The target, a bacterial large polyvalent protein-associated domain-containing protein: MDEDIFGKKDNSFNYQMLSRLKQDCNYFLGNGNRSERSLWAGSVDGQIAEMKSLWEQFSEDEKPEWLTYEEILDYEKKMKQDELKEEDK

The starting design, a 77-residue minibinder: SLFSSNSAENLLKRKMLFKMIETDIRRQTDDDSDIRRLRRIQEQGENGMSNKEVARRLKAILEKYGLLDQYVHYFEQ

Backbone model:
């Protein structure tokens, strides 16, 4: 099968990268005050796309236990949801 | 080390590393002068600057921002 950018035995870097992408999302939602400058990808859409792409490249038995696809979708929702508090009544 | 060879894998990882460093600098300052310096180093690496010199310049910027300890493993053999 075609090897992508993570083709060989490089799970350590890929876990580190995925962990960093998640950490950036946490910072954006917390102390980063929703600043896209604090995201590795430079935008919410780009950040989520990178997380999904990297997560999907892991085989099923190698997916990290500390990040599920559902959690990535939850990050996407929270990061795009903003402050729609008054609308969500 | 991400700088030990110019394998396709290392070249891609170095691109990701540069973006990580940019992001960390942006969390410390709104001044983009060192972001532009990083981009010039990346270009020079693609245009003949040795991997050793690229690594040296990256380490200097990382040290300026107190980030070197967090990144040292990307330079170690």
């Amino acid at each position: 099968m075609d090897e992508d950018i993570f083709g060989k035995k490089d799970n350590s870097f890929n876990y580190q990268m995925l962990s960093r992408l998640k950490q950036d999302c946490n910072y954006f939602l917390g102390n980063g005050n929703r600043s896209e400058r604090s995201l590795w990808a430079g935008s919410v859409d780009g950040q989520i796309a990178e997380m999904k792409s990297l997560w999907e490249q892991f085989s099923e038995d190698e997916k990290p236990e500390w990040l599920t696809y559902e959690e990535i979708l939850d990050y996407e929702k929270k990061m795009k949801q903003d402050e729609l508090k008054e609308e969500d009544k | 080390s991400l700088f030990s060879s110019n394998s396709a894998e290392n070249l891609l990882k170095r691109k990701m590393l540069f973006k990580m460093i940019e992001t960390d600098i942006r969390r410390q300052t709104d001044d983009d002068s060192d972001i532009r310096r990083l981009r010039r180093i990346q270009e020079q690496g693609e245009n003949g600057m040795s991997n050793k010199e690229v690594a040296r310049r990256l380490k200097a910027i990382l040290e300026k921002y107190g980030l070197l300890d967090q990144y040292v493993h990307y330079f170690e053999q």

The site is mostly helical. Target F13, M17 and W40 offer nonpolar surface, while target R20, D24 and R37 supply charge. The binder lays helix 1 across these residues and reaches F13 from helix 4 as well. All structures here are computed, and the binding outcomes are predictions drawn from them, with nothing measured. Each variant is built on and compared with the working design, the best one so far.

Problem. Is binding predicted to be weaker or stronger with K13→V?

Solution. Weaker. Binder K13, in helix 1, forms a salt bridge with target D10 and lies against target F13. Valine is short, branched and uncharged, so it may lack both the reach and the charge this position favors. The variant has no reliable pose in which to check that, and K13 stays.

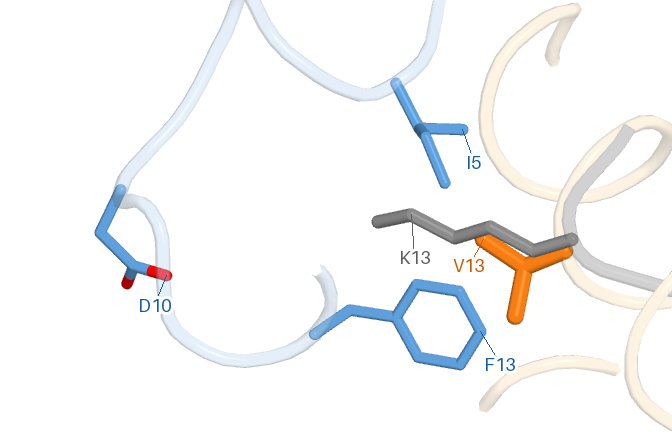
K13→V near target I5, D10 and F13, with the old side chain in gray, the new one in orange and target residues in blue. Here and below, any dashes link polar atoms that lie close in one sampled model; some don't hold up in repeat predictions, and the text doesn't count them.

Problem. What does H73→F do to the modelled strength of the complex?

Solution. It strengthens it greatly. Binder H73, in helix 4, only grazes target Q16, whereas phenylalanine rests against target S12, F13 and Q16. Elsewhere, binder L2 comes to lie on target F13, and binder K13 loses its salt bridge to target D10. Fuller nonpolar burial of the F13 ring probably outweighs that loss. This variant becomes the working design.

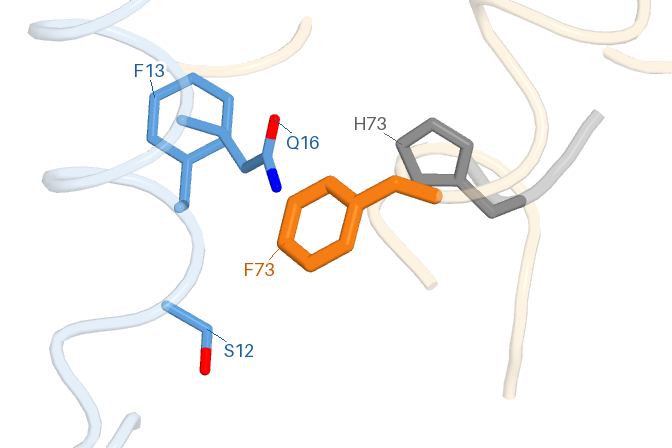
H73→F beside target S12, F13 and Q16.

Problem. In which direction does the predicted affinity move with S7→I?

Solution. Downward. Neither serine nor isoleucine keeps a lasting contact with the target from this binder loop, but a hydrogen bond from binder Y71 to target R20 disappears. A bulkier, nonpolar residue may disturb the loop and act indirectly; the local contacts offer no explanation. S7 is retained.

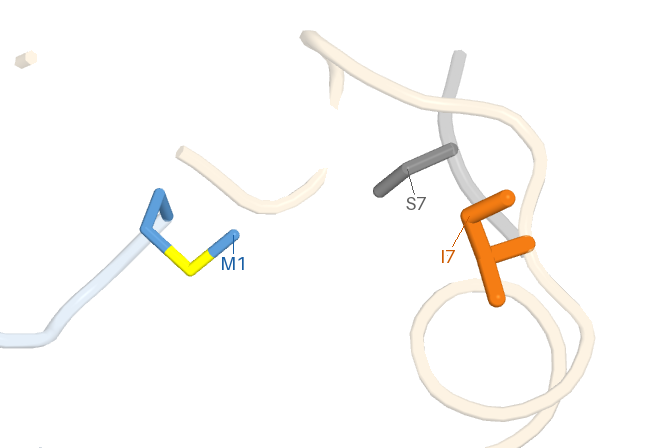
S7→I shown with target M1.

Problem. Is the D24→G variant expected to keep, gain or lose binding?

Solution. It is likely to lose a great deal. Binder D24, in helix 1, makes a salt bridge with target R20, and the glycine variant cannot be placed on the target with confidence. Glycine removes the carboxylate and also tends to loosen helices, so either effect could contribute. D24 stays.

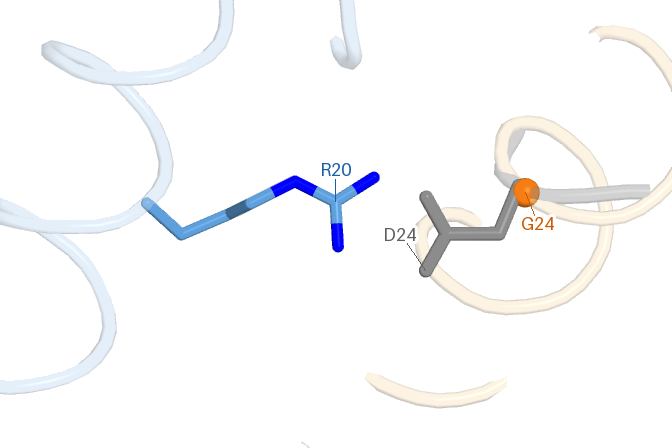
D24→G near target R20, with the variant overlaid on the working design's pose.

Problem. Weaker or stronger in the prediction: the binder with M20→Q?

Solution. Much weaker. From helix 1, binder M20 nestles against target M17, R20 and W40, with a backbone hydrogen bond to R20. The variant finds no convincing pose. Glutamine has similar length, but its polar amide is presumably costly to bury where the nonpolar methionine sits. M20 is kept.

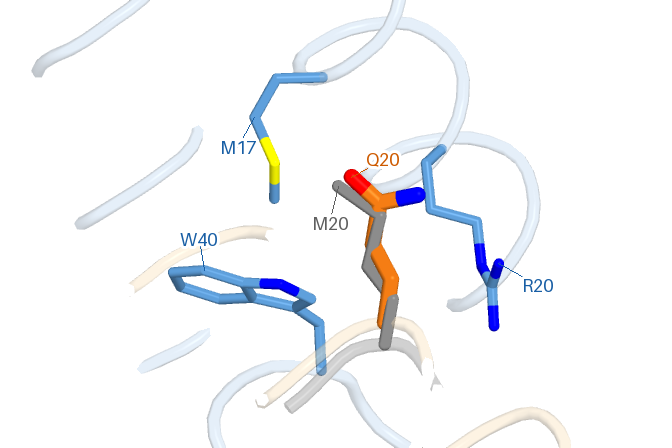
M20→Q among target M17, R20 and W40.

Problem. What does L2→Q do to the computed strength of the complex?

Solution. Nothing notable. Binder L2, in a loop near the start of the chain, leans on target F13, while glutamine just brushes the ring. Its methylene groups may supply enough cover to stand in for leucine. With no clear gain, the working design keeps L2.

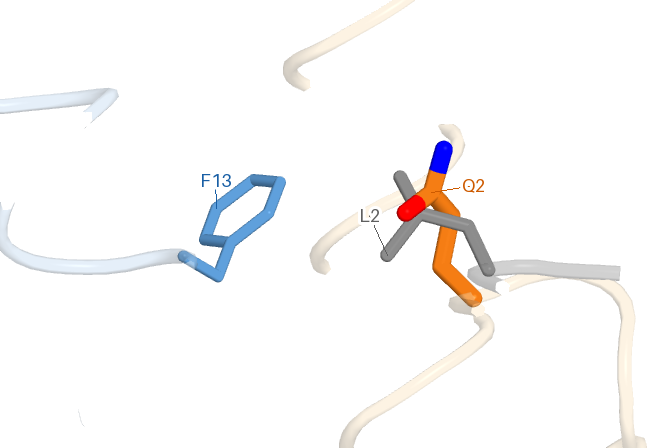
L2→Q next to target F13.

Problem. Which way does the modelled affinity go with K13→Y?

Solution. Sharply downward. In the working design, binder K13 touches target F13 and now pairs with target D2. Tyrosine gives up that salt bridge, stays against F13, and adds packing and a hydrogen bond with target N14. New contacts alone are evidently not enough. As with valine, losing a flexible, positive side chain may be the cost. The substitution is dropped.

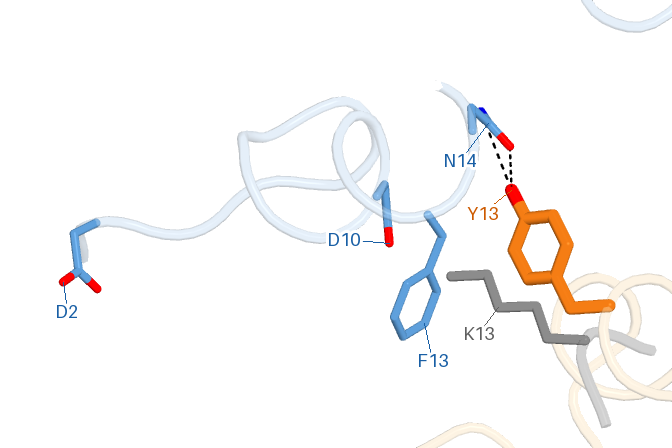
K13→Y with target D2, D10, F13 and N14.

Problem. Should we expect the Y74→H variant to keep, gain or lose binding?

Solution. A large loss is expected. Binder Y74, in helix 4, presses against target F13, and with histidine no dependable arrangement of the complex emerges. The smaller, more polar ring is probably a poorer partner for phenylalanine. Y74 remains.

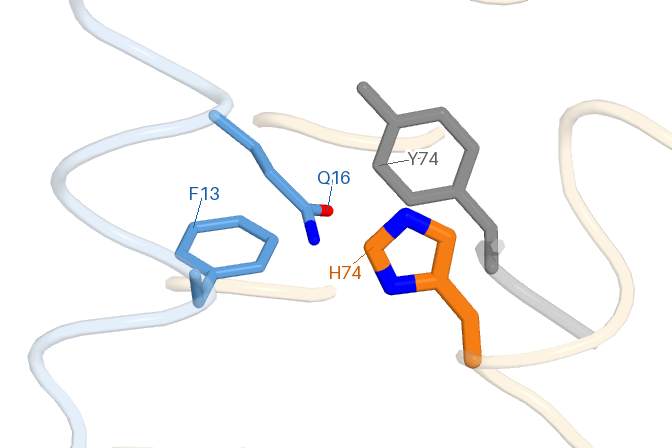
Y74→H near target F13 and Q16.

Problem. Does K13→R make predicted binding weaker or stronger?

Solution. Stronger. Arginine preserves the packing on target F13, although it does not show lysine's salt bridge to target D2, so the contacts do not account for the gain. Taken with valine and tyrosine, the result suggests a preference for a long, positive side chain, and arginine's flat guanidinium may suit an aromatic neighbor especially well. R13 joins F73 in the working design.

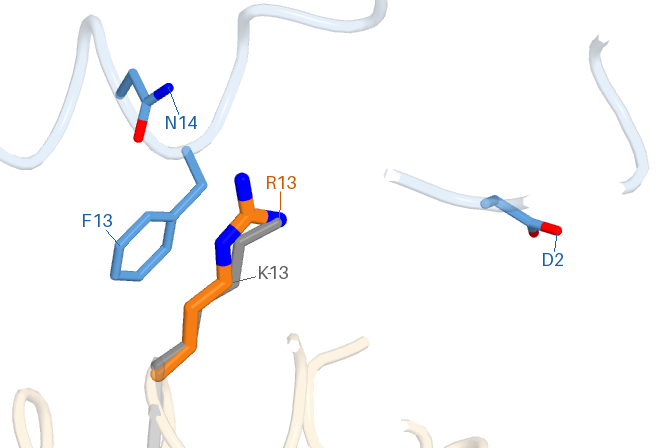
K13→R alongside target D2, F13 and N14.

Problem. What is E9→R predicted to do to the strength of the complex?

Solution. Very little. In this working design, binder E9 in helix 1 has no persistent partner on the target, and arginine finds none either. That probably explains why even a charge reversal is tolerated. E9 is left in place.

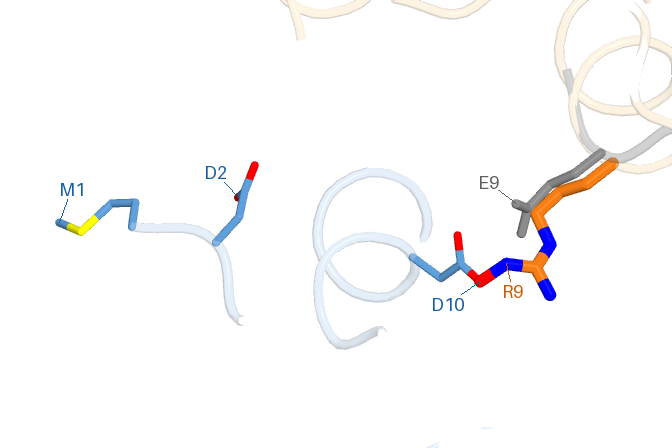
E9→R shown with target M1, D2 and D10.

Problem. Where does the computed affinity move with Y71→W?

Solution. Far downward. Binder Y71, in helix 4, only skims target R20 here, though it hydrogen-bonds to that residue in an earlier working design. The tryptophan variant yields no trustworthy pose. Its larger ring lacks the hydroxyl and may crowd the interface or the binder's own fold, but so light a contact leaves the cause uncertain. Y71 stays.

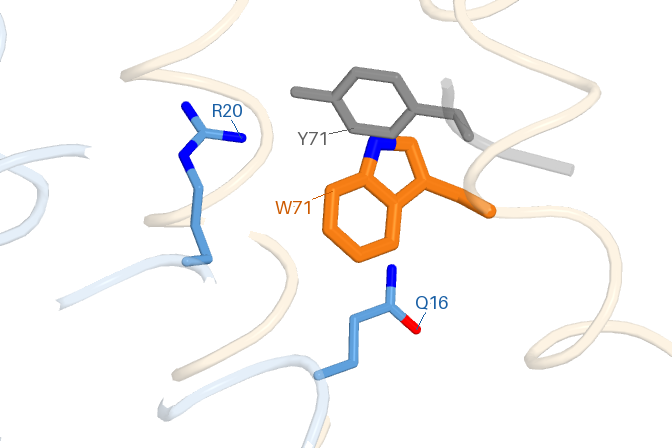
Y71→W beside target Q16 and R20.

Problem. Is the L2→A variant predicted to keep, gain or lose binding?

Solution. It is predicted to lose heavily. Leucine reaches target F13, whereas alanine holds no contact with the target. Binder T23 picks up packing against target W40, apparently without compensating. A lone methyl group seems too short to help cover F13, and L2 is retained.

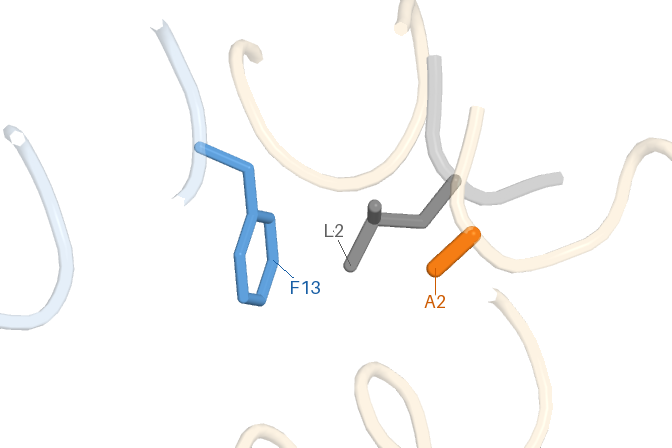
L2→A near target F13.

Problem. Weaker or stronger, as modelled: the complex with M20→L?

Solution. Much weaker. Leucine still meets target M17, R20 and W40, and binder Y74 gains contact with target Q16, but the backbone hydrogen bond to R20 is gone. Branching may shift how the helix sits. Since glutamine also fares badly, the position seems to need a chain that is both nonpolar and slender. M20 stays.

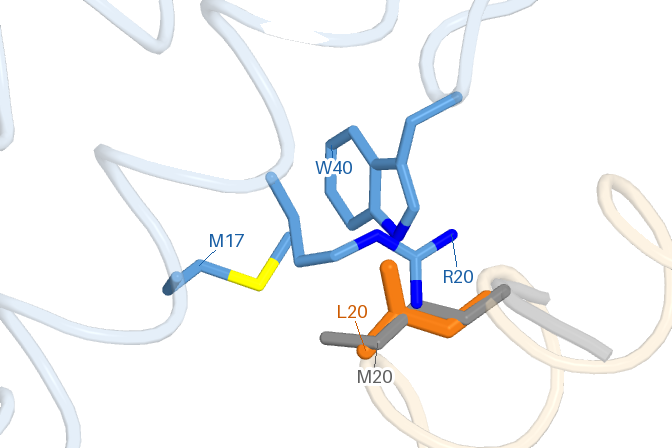
M20→L among target M17, R20 and W40.

Problem. How does R26→W affect the predicted strength of the complex?

Solution. Hardly at all. Binder R26, in helix 1, puts a positive charge near target R37. Tryptophan removes that apparent repulsion and lies against R37, yet brings no clear benefit. Perhaps this part of the interface contributes little either way. R26 is kept.

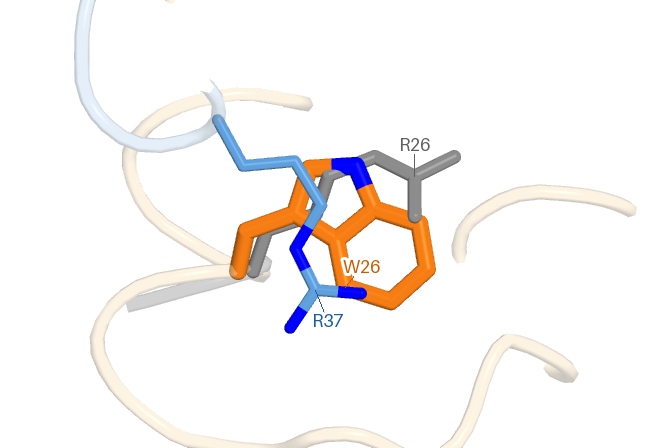
R26→W next to target R37.

Problem. In which direction is affinity expected to move with L2→N?

Solution. Steeply downward. Leucine's contact with target F13 gives way to a complex with no well-defined pose. Asparagine is close to leucine in size but polar, and it is a methylene shorter than the tolerated glutamine. Together with alanine, this suggests that binder position 2 needs enough hydrocarbon to reach the ring. L2 remains.

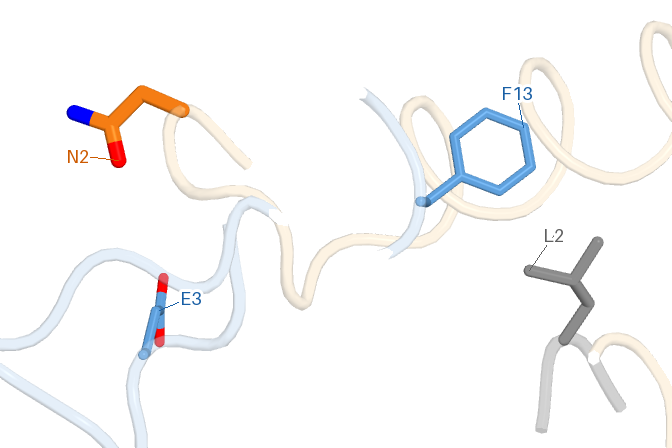
L2→N near target E3 and F13, with the variant overlaid on the working design's pose.

Problem. Would the R27→Y variant be expected to keep, gain or lose binding?

Solution. A severe loss is likely. Binder R27, in helix 1, forms a salt bridge with target D24, lies against target Y27 and hydrogen-bonds to the backbone of target S38, despite the nearby positive charge of target R20. The variant has no reliable placement. A rigid, neutral tyrosine cannot form the salt bridge and probably fits the other partners poorly. R27 stays.

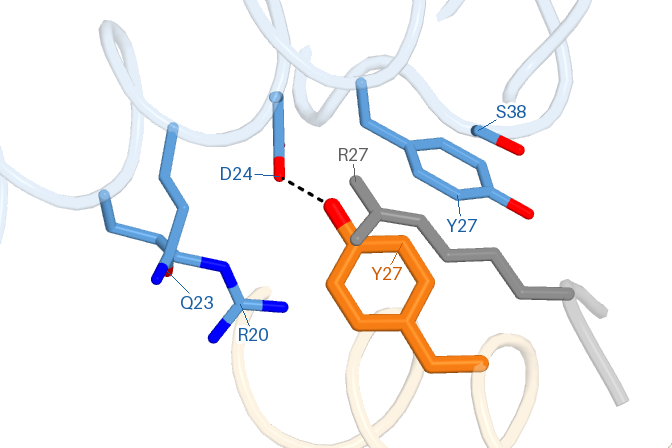
Binder R27→Y with target R20, Q23, D24, Y27 and S38.

Problem. Is computed binding weaker or stronger with M16→K?

Solution. Stronger. Binder M16, in helix 1, contacts target F13, M17 and W40 and makes a backbone hydrogen bond to W40. Lysine preserves all of this, so the contacts leave the gain unexplained. Its methylene chain can plausibly replace methionine's packing, while its charged tip may favor a target that is acidic overall, though no new salt bridge appears. K16 is carried forward.

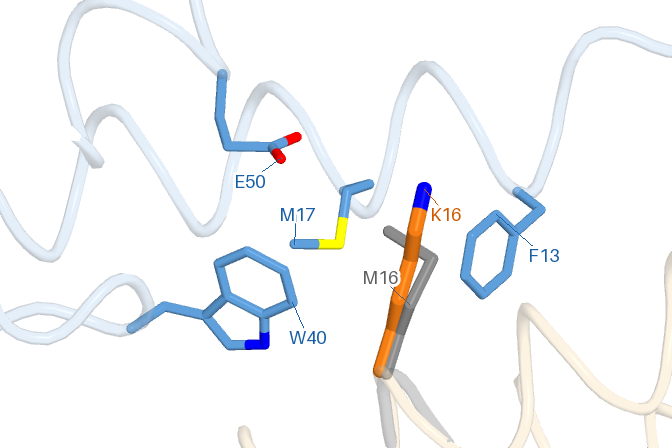
M16→K with target F13, M17, W40 and E50.

The best design overall carries K13→R/M16→K/H73→F. It is predicted to bind far better than the starting design, and its interface is modelled with confidence.

Its sequence: SLFSSNSAENLLRRKKLFKMIETDIRRQTDDDSDIRRLRRIQEQGENGMSNKEVARRLKAILEKYGLLDQYVFYFEQ

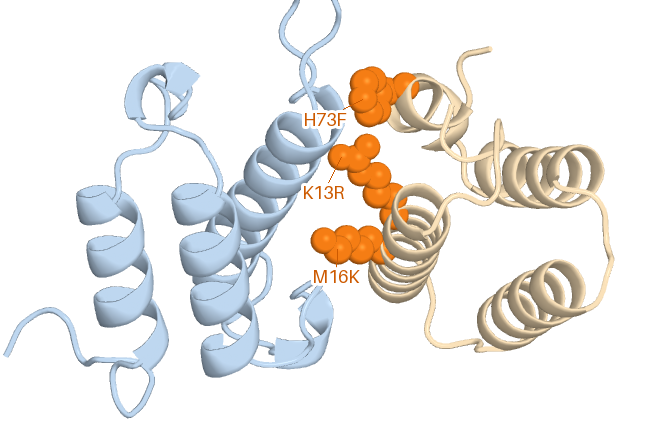
The whole final complex, with the target in pale blue, the binder in pale orange and the side chains of K13→R/M16→K/H73→F as orange spheres.

The predictions favor a binder that surrounds target F13. That means aromatic rings at binder positions 73 and 74, phenylalanine and tyrosine respectively, and a long positive side chain at 13, preferably arginine. Position 2 needs reach, which leucine supplies and glutamine matches in outcome. Against target M17 and W40, long unbranched chains do best: lysine at binder 16 and methionine at 20.

On the polar side of the site, the predictions favor complementary charges, with binder D24 facing target R20 and binder R27 facing target D24. Binder Y71, which hydrogen-bonds to target R20 in the final model, is worth keeping, as is S7 despite its lack of steady contact. Binder positions 9 and 26 tolerate the substitutions tried. The choices to avoid in the binder are alanine or asparagine at 2, isoleucine at 7, valine or tyrosine at 13, glutamine or leucine at 20, glycine at 24, tyrosine at 27, tryptophan at 71, and histidine at 73 or 74.